# Side-chain swaps in a minibinder against a DUF4259 protein

The target was a DUF4259 domain-containing protein from Pseudolysinimonas.

Target sequence: MGTWGPGVFENDETMDFLWEVEEGGVDALRDALDQMIDAAGRPESWAESTAIAAAAIIAAAYDGRADLLPEEATALLSTLTPLILEDQALRDRARYAVHRVLTGDSELLELWRSSGESDAAIAAIAEVQSRLSD

Starting binder sequence: ERKLYFINLIKKVKSAEEFIKAVEEELEKIEEARKLDFGYNDYKKENKELVLASIEKKDGTVYMFDAYLSKEDAEKAAEILEKIAEKLQ

Co-folded model of the target and the binder:
Amino acid sequence: MGTWGPGVFENDETMDFLWEVEEGGVDALRDALDQMIDAAGRPESWAESTAIAAAAIIAAAYDGRADLLPEEATALLSTLTPLILEDQALRDRARYAVHRVLTGDSELLELWRSSGESDAAIAAIAEVQSRLSD
Amino acid sequence: ERKLYFINLIKKVKSAEEFIKAVEEELEKIEEARKLDFGYNDYKKENKELVLASIEKKDGTVYMFDAYLSKEDAEKAAEILEKIAEKLQ
């Protein structure tokens, strides 16, 4: 069990992150974003993956569309959405985290380029960015 | 919690020239710009590139720019943005 596709949640790392979100709520989302944003130097791929996962959940709360999310994350939205919408800074942090993955020297995208699936991985991340920009 | 302050400048621009003008206009207003980051990535949905830029001030304020441009315009924008970023260093 590891990675079965280039989608945001098509891996164990982000699915395991959903356990932390269930336990910690919006604080887990914020911590995932800050962990990546505040990294000293180049963020590790796991920090990028969990930040993008947090951003995808935040996007779904704002636009009311759960099509980016697995069922496990969708189940958490009703509880999370009011708290996410209450904290405007959270969406701005999500936008910045995704922006950095797409503009920076990304370990996550480097790994996808080495596997030959970087176009699909980038498309998935760009969709999250697009949804946060509405 | 970190003190980051974000200003989103999402523009519906159609060319490299318009995108660069938007970035330069904000740079001229920003007296303490610290860093310009940028990139572009294949955005399959409309046969366009997602072009991104951000300007960071010393106080932690970040200005972010998004546009969806043709491949030709994205490449032009990236070339010019690289030169602008070098001047800030």

Every structure and effect described here was computed rather than measured.

## 1. Asp37Ser + Asn41Ile

Swapping Asp37Ser + Asn41Ile in the binder's second strand was predicted to be beneficial, and the variant became the working design. Asn41 had rested against target Ile122, and Ile41 reached Leu102 as well. Asp37 had grazed target Thr103, whereas Ser37 made no lasting contact. Binder Tyr43 also gained packing and a hydrogen bond with target Glu127. Isoleucine plausibly suited its two hydrophobic partners better than a polar amide, though neither swap was tested alone.

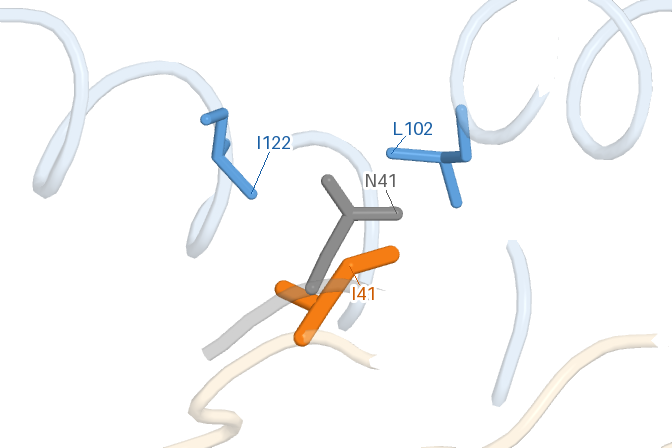
Asn41Ile beside target Leu102 and Ile122, with the old side chain gray, the new one orange and target residues blue, as in all close-ups. Dashes in these pictures mark polar contacts in a single prediction; the discussion ignores those that don't recur across predictions.

## 2. Leu4Lys

Leu4Lys underperformed the working design in silico. Leu4, on the binder's first strand, had lain against target Asp92, Arg93 and Tyr96. Lysine instead brought a positive charge close to target Arg100, and binder Arg2 lost its contact with Tyr96. Lost nonpolar packing and charge repulsion probably both contributed.

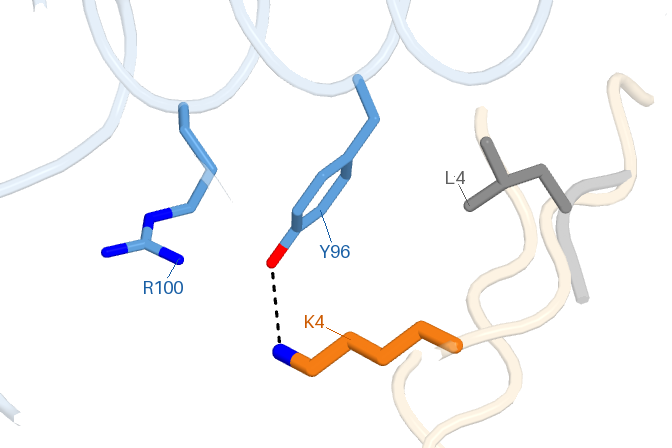
Leu4Lys with target Tyr96 and Arg100, the old binder laid onto the new pose.

## 3. Arg2Tyr

The predicted effect of Arg2Tyr was deleterious. From a loop near the binder's N-terminus, Arg2 had leaned on target Tyr96, but tyrosine only brushed target Arg93. Binder Tyr43 also lost contact with target Ser130. A rigid ring apparently could not stand in for arginine's long, flexible side chain.

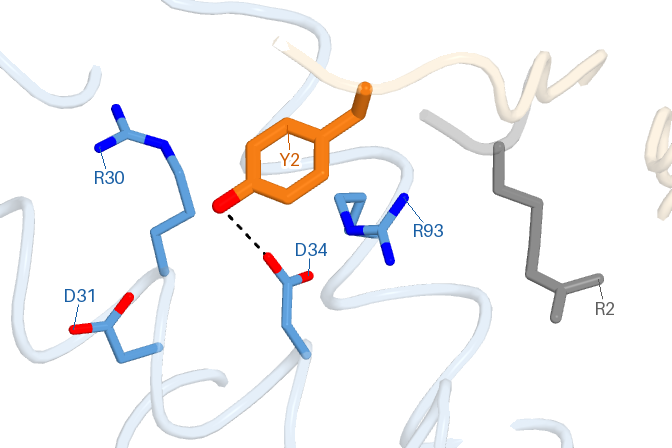
Arg2Tyr with target Arg30, Asp31, Asp34 and Arg93, the old binder laid onto the new pose.

## 4. Phe6Pro + Met64Leu

Together, Phe6Pro + Met64Leu were predicted to be harmful. Phe6, on the first strand, had packed against target Arg95, while proline made no consistent contact. On the fourth strand, Leu64 kept methionine's contacts with target Tyr96 and His99 and added Arg95. Proline, which lacks the backbone NH used in strand pairing, was the likelier cause, but the swaps were not separated.

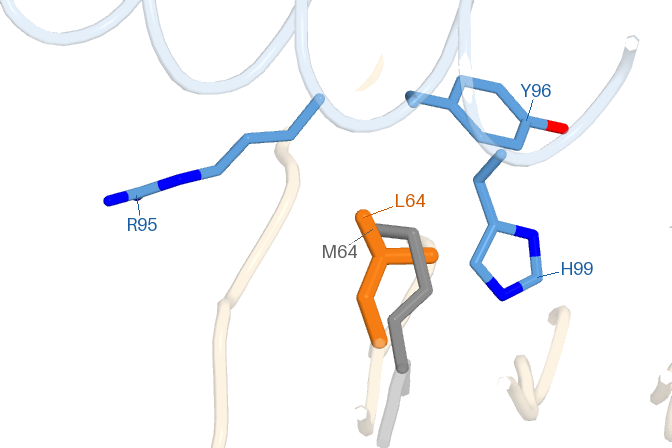
Met64Leu with target Arg95, Tyr96 and His99.

## 5. Arg2Val + Asn8Met

The Arg2Val + Asn8Met variant fell short of the working design in silico. Arg2 had touched target Tyr96, and Asn8, on the first strand, had hydrogen-bonded to the backbone of target Ser133. Neither replacement held a contact, and binder Leu4, Phe6 and Tyr43 each lost one. Valine may have been too short, and methionine could not donate the hydrogen bond.

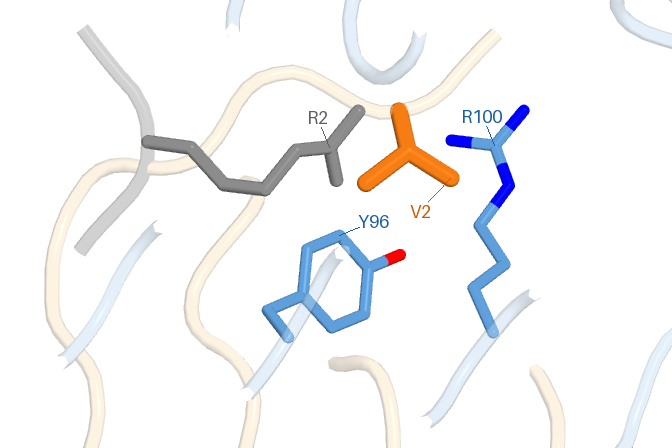
Arg2Val with target Tyr96 and Arg100, the old binder laid onto the new pose.

## 6. Val62Ala

Val62Ala was predicted to be deleterious. This fourth-strand position touched target Tyr96 both before and after, but the surroundings rearranged: binder Arg2 left Tyr96 and approached the like-charged target Arg93, while binder Phe6 moved from target Arg95 to Arg93 and Tyr96. Valine's two extra methyl groups may have kept the cluster around the tyrosine in register.

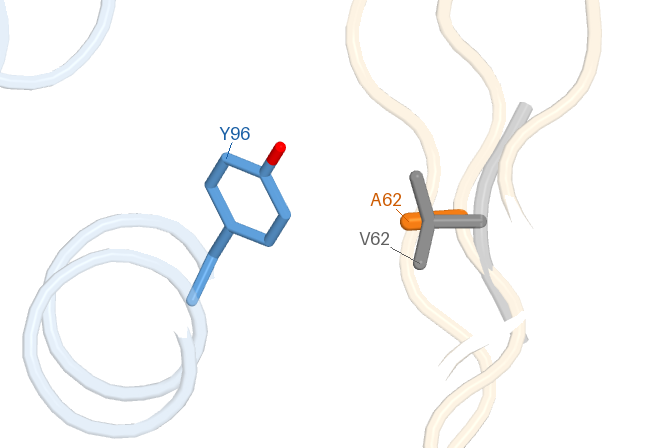
Val62Ala beside target Tyr96.

## 7. Asp66Tyr

Asp66Tyr underperformed by a wide margin in silico. Asp66, on the fourth strand, had hydrogen-bonded to target Gln129 and Ser133. With tyrosine, the complex could not be modelled reliably, so the new contacts were unknown. A bulky ring probably fitted poorly where a compact carboxylate had served two polar partners.

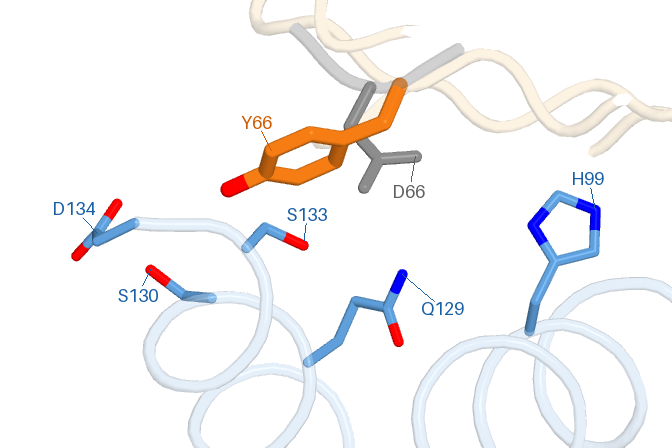
Asp66Tyr with target His99, Gln129, Ser130, Ser133 and Asp134.

## 8. Phe38Tyr + Ala53His

The pair Phe38Tyr + Ala53His was predicted to be very harmful. Phe38, on the second strand, had only skimmed target Thr103, and Ala53, on the third, had made a backbone hydrogen bond with target His99. No dependable binding pose emerged. Histidine may have crowded that close approach, though the added hydroxyl at position 38 could also have been responsible.

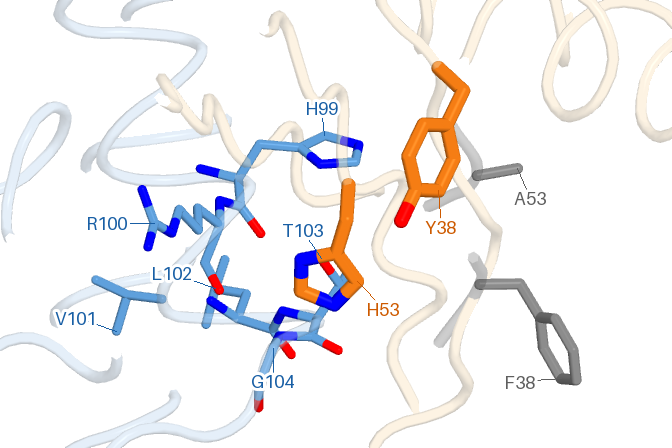
Phe38Tyr + Ala53His laid onto the earlier design's pose, with target residues His99 through Gly104.

## 9. Phe65Thr

Phe65Thr had a strongly deleterious predicted effect and left the binder's placement uncertain. Phe65, on the fourth strand, had made only glancing contact with target His99, too little to explain the drop. Its large hydrophobic ring may instead have supported the binder's own fold.

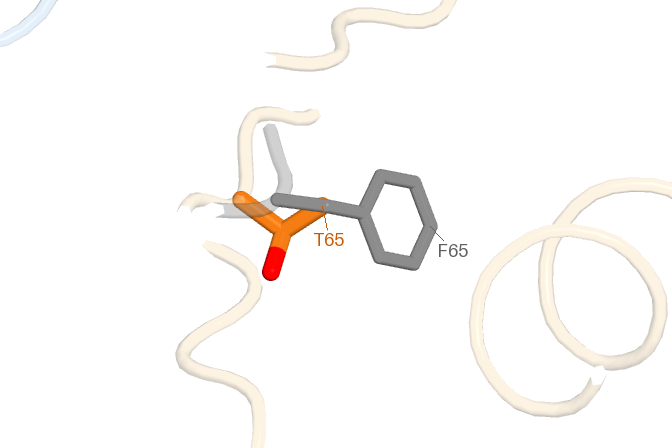
Phe65Thr, with no target residue close enough to be drawn.

## 10. Lys11Val + Phe65Leu

Lys11Val + Phe65Leu also underperformed in silico. The loop residue Lys11 had brushed target Asp134, which valine did not, while Leu65 kept the faint contact with target His99. Binder Arg2, Leu4 and Phe6 lost contacts, although Phe6 and Asn8 found new ones. A pose survived with leucine at position 65, unlike with threonine, consistent with a need for hydrophobic bulk. Either swap could have caused the decline.

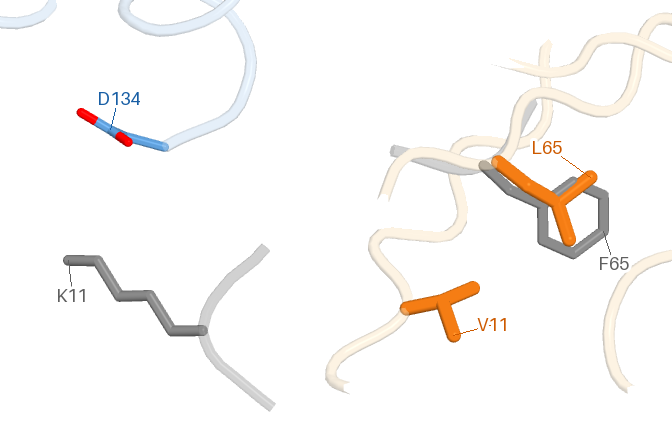
Lys11Val + Phe65Leu with target Asp134.

## 11. Arg2Phe

Arg2Phe was predicted to be harmful. Arginine's contact with target Tyr96 disappeared, phenylalanine found no stable partner, and binder Tyr43 stopped packing against target Glu127. Tyrosine, valine and phenylalanine had now all failed to keep the Tyr96 contact, suggesting that arginine's reach or charge mattered more than hydrophobicity.

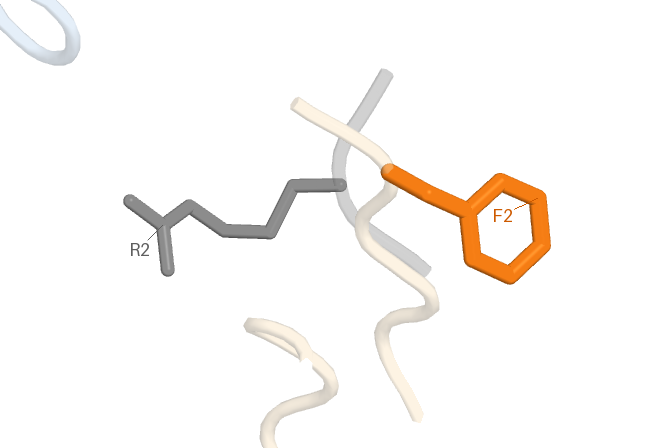
Arg2Phe, the old binder laid onto the new pose, with no target residue close enough to be drawn.

## 12. Ile10Pro + Glu46Gly

The loop swaps Ile10Pro + Glu46Gly were predicted to be neutral and were not kept. Ile10 had just reached target Ser133, while Pro10 and both residues at position 46 lacked lasting contacts. Binder Arg2 gained a hydrogen bond to the backbone of target Ile37, as binder Asp66 lost its bond to Ser133 and Leu4 left target Asp92. Neither original side chain seemed to have contributed much.

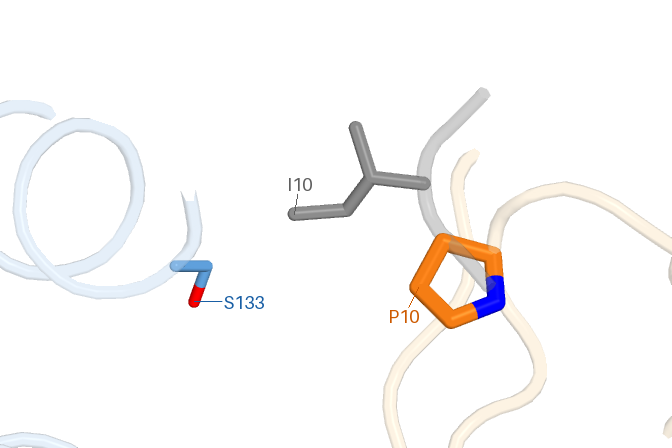
Ile10Pro beside target Ser133.

## 13. Tyr43Thr

In silico, Tyr43Thr performed far below the working design and gave no trustworthy pose. Tyr43, on the second strand, had lain across target Ala126, Glu127 and Ser130 and hydrogen-bonded to Glu127. Threonine also carries a hydroxyl, but it presumably lacked both the reach for that bond and the flat surface to cover this stretch of helix.

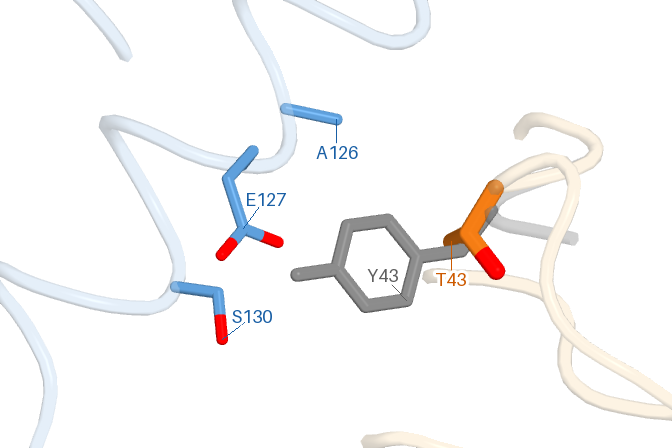
Tyr43Thr laid onto the earlier design's pose, with target Ala126, Glu127 and Ser130.

## 14. Leu4Tyr + Asp66Pro

Combining Leu4Tyr + Asp66Pro was predicted to be severely deleterious, with no reliable placement of the binder. Leu4 had covered target Asp92, Arg93 and Tyr96, and Asp66 had bonded to target Gln129 and Ser133. Proline could not supply those side-chain hydrogen bonds and may have distorted the strand, so the result did not establish whether tyrosine was tolerated at position 4.

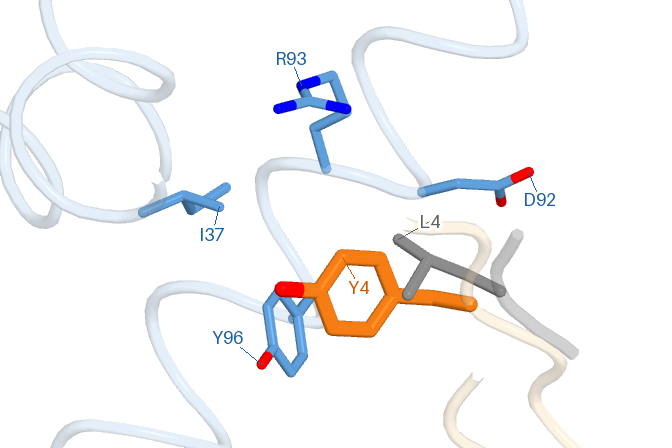
Leu4Tyr laid onto the earlier design's pose, with target Ile37, Asp92, Arg93 and Tyr96.

## 15. Phe6His

Phe6His underperformed in silico. Histidine did not keep phenylalanine's contact with target Arg95, and the binder shifted. Its Arg2 and Leu4 left target Tyr96, while its Tyr5 met target Ile37 and Tyr96, and its Ile7 met target Asp92. The smaller, more polar ring seemed less able to hold the first strand in place.

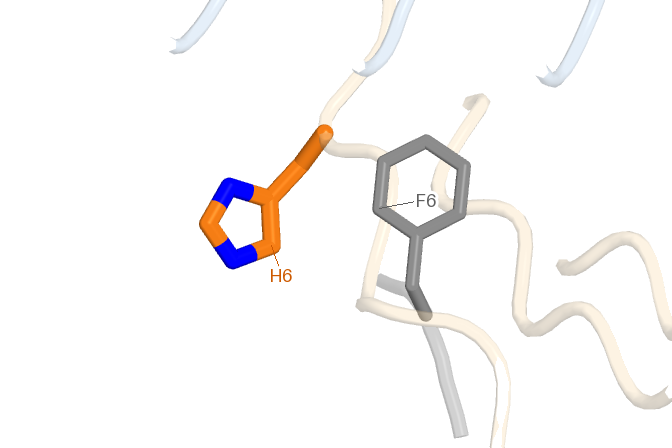
Phe6His, the old binder laid onto the new pose, with no target residue close enough to be drawn.

## 16. Leu4Trp + Tyr43Trp

A large harmful effect was predicted for Leu4Trp + Tyr43Trp, and the pose was unresolved. The swaps altered two patches at once: binder Leu4 against target Asp92, Arg93 and Tyr96, and binder Tyr43 against target Ala126, Glu127 and Ser130. Tryptophan may have been too large for either, and it lacked the tyrosine hydroxyl that probably engaged Glu127.

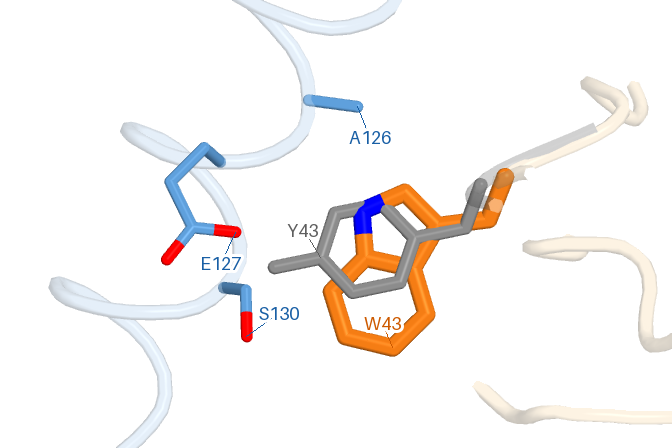
Tyr43Trp with target Ala126, Glu127 and Ser130.

## 17. Leu4Ala + Ala53Asn

Leu4Ala + Ala53Asn underperformed badly in silico, again without a credible pose. Alanine removed most of the side chain that had met target Asp92, Arg93 and Tyr96, while asparagine added bulk where the binder's backbone had bonded to target His99. Both variants that enlarged Ala53 fared very poorly, but each carried a second swap, so crowding remained a hypothesis.

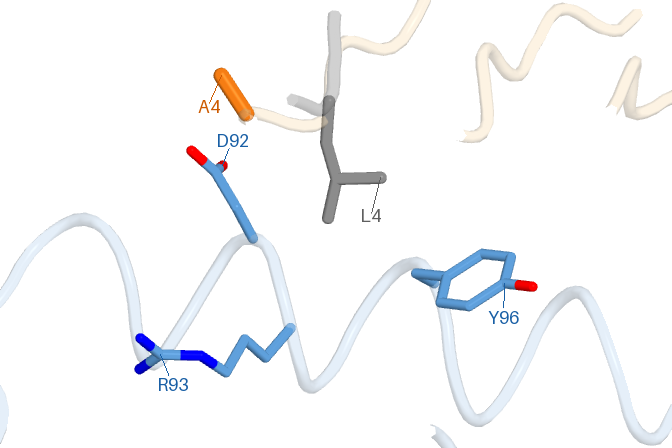
Leu4Ala with target Asp92, Arg93 and Tyr96.

## 18. Ile10Lys

Ile10Lys was predicted to be strongly beneficial and was carried into the working design. Where isoleucine had merely grazed target Ser133, lysine hydrogen-bonded to both Gln129 and Ser133. Binder Arg2 also gained a salt bridge with target Asp38. A long side chain ending in a hydrogen-bond donor apparently suited this polar helix end, which neither isoleucine nor proline had engaged firmly.

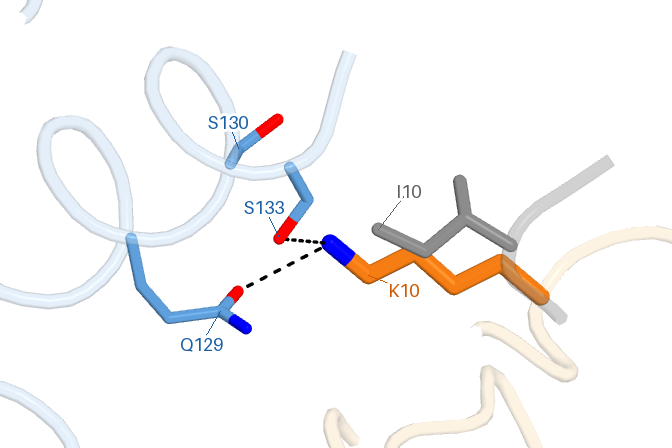
Ile10Lys with target Gln129, Ser130 and Ser133.

## 19. Leu4Phe + Gly39Ser

Leu4Phe + Gly39Ser was predicted to be harmless but no improvement, and was not adopted. Phe4 kept leucine's contacts with target Asp92 and Tyr96 and added Arg93. On the second strand, Gly39 had skimmed target Thr103; serine packed against it and hydrogen-bonded to the backbone of target Leu102. However, binder Arg2 lost target Asp38 and Tyr96, and binder Lys10 lost its bond to target Gln129. The gains and losses may have cancelled.

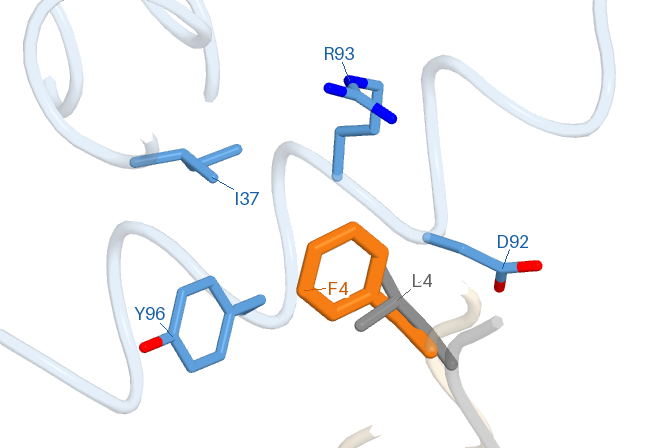
Leu4Phe with target Ile37, Asp92, Arg93 and Tyr96.

## The resulting design and what the target favors

The best design carried Asp37Ser + Asn41Ile + Ile10Lys. It far outperformed the starting binder in silico, and its interface was modelled with confidence.

Final binder sequence: ERKLYFINLKKKVKSAEEFIKAVEEELEKIEEARKLSFGYIDYKKENKELVLASIEKKDGTVYMFDAYLSKEDAEKAAEILEKIAEKLQ

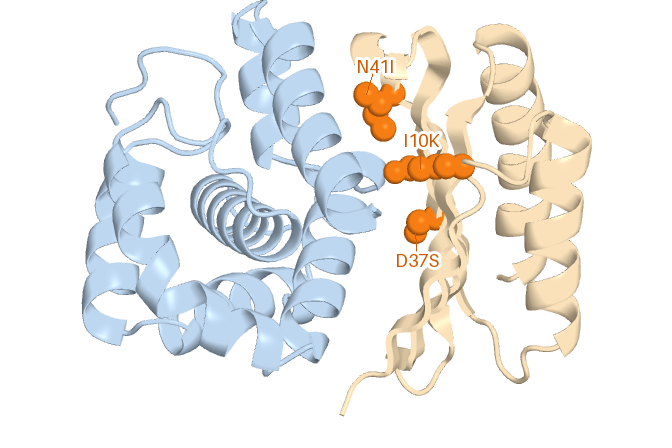
The whole final complex, with the target pale blue, the binder pale orange and the side chains that differ from the start as orange spheres.

The predictions favored a binder that laid its strands across the target's helices and covered the area around target Tyr96 with nonpolar side chains: Leu4, Phe6, Val62 and Met64. Phenylalanine appeared tolerable at position 4. Binder Arg2, resting on Tyr96 and paired with target Asp38, did better than either aromatic replacement.

Nearby, binder Ile41 met target Leu102 and Ile122, Leu52 met His99, Leu102 and Thr103, and the backbone of the small Ala53 bonded to His99. Along the target's last helix, the predictions favored polar groups with suitable reach: binder Tyr43 at Glu127, Lys10 and Asp66 at Gln129 and Ser133, and Asn8 at the Ser133 backbone. Binder Leu50 added packing there, and Glu1 and Lys45 formed salt bridges with target Arg93 and Glu127, respectively, though those three positions and Leu52 were never varied.

The predictions disfavored a positive charge at binder position 4, histidine at 6, a smaller side chain at 43 or 62, a bulky ring at 66, and a small polar residue in place of Phe65, even though that residue hardly met the target. Proline within strands and larger residues at 53 also looked unfavorable, but only on the evidence of paired swaps.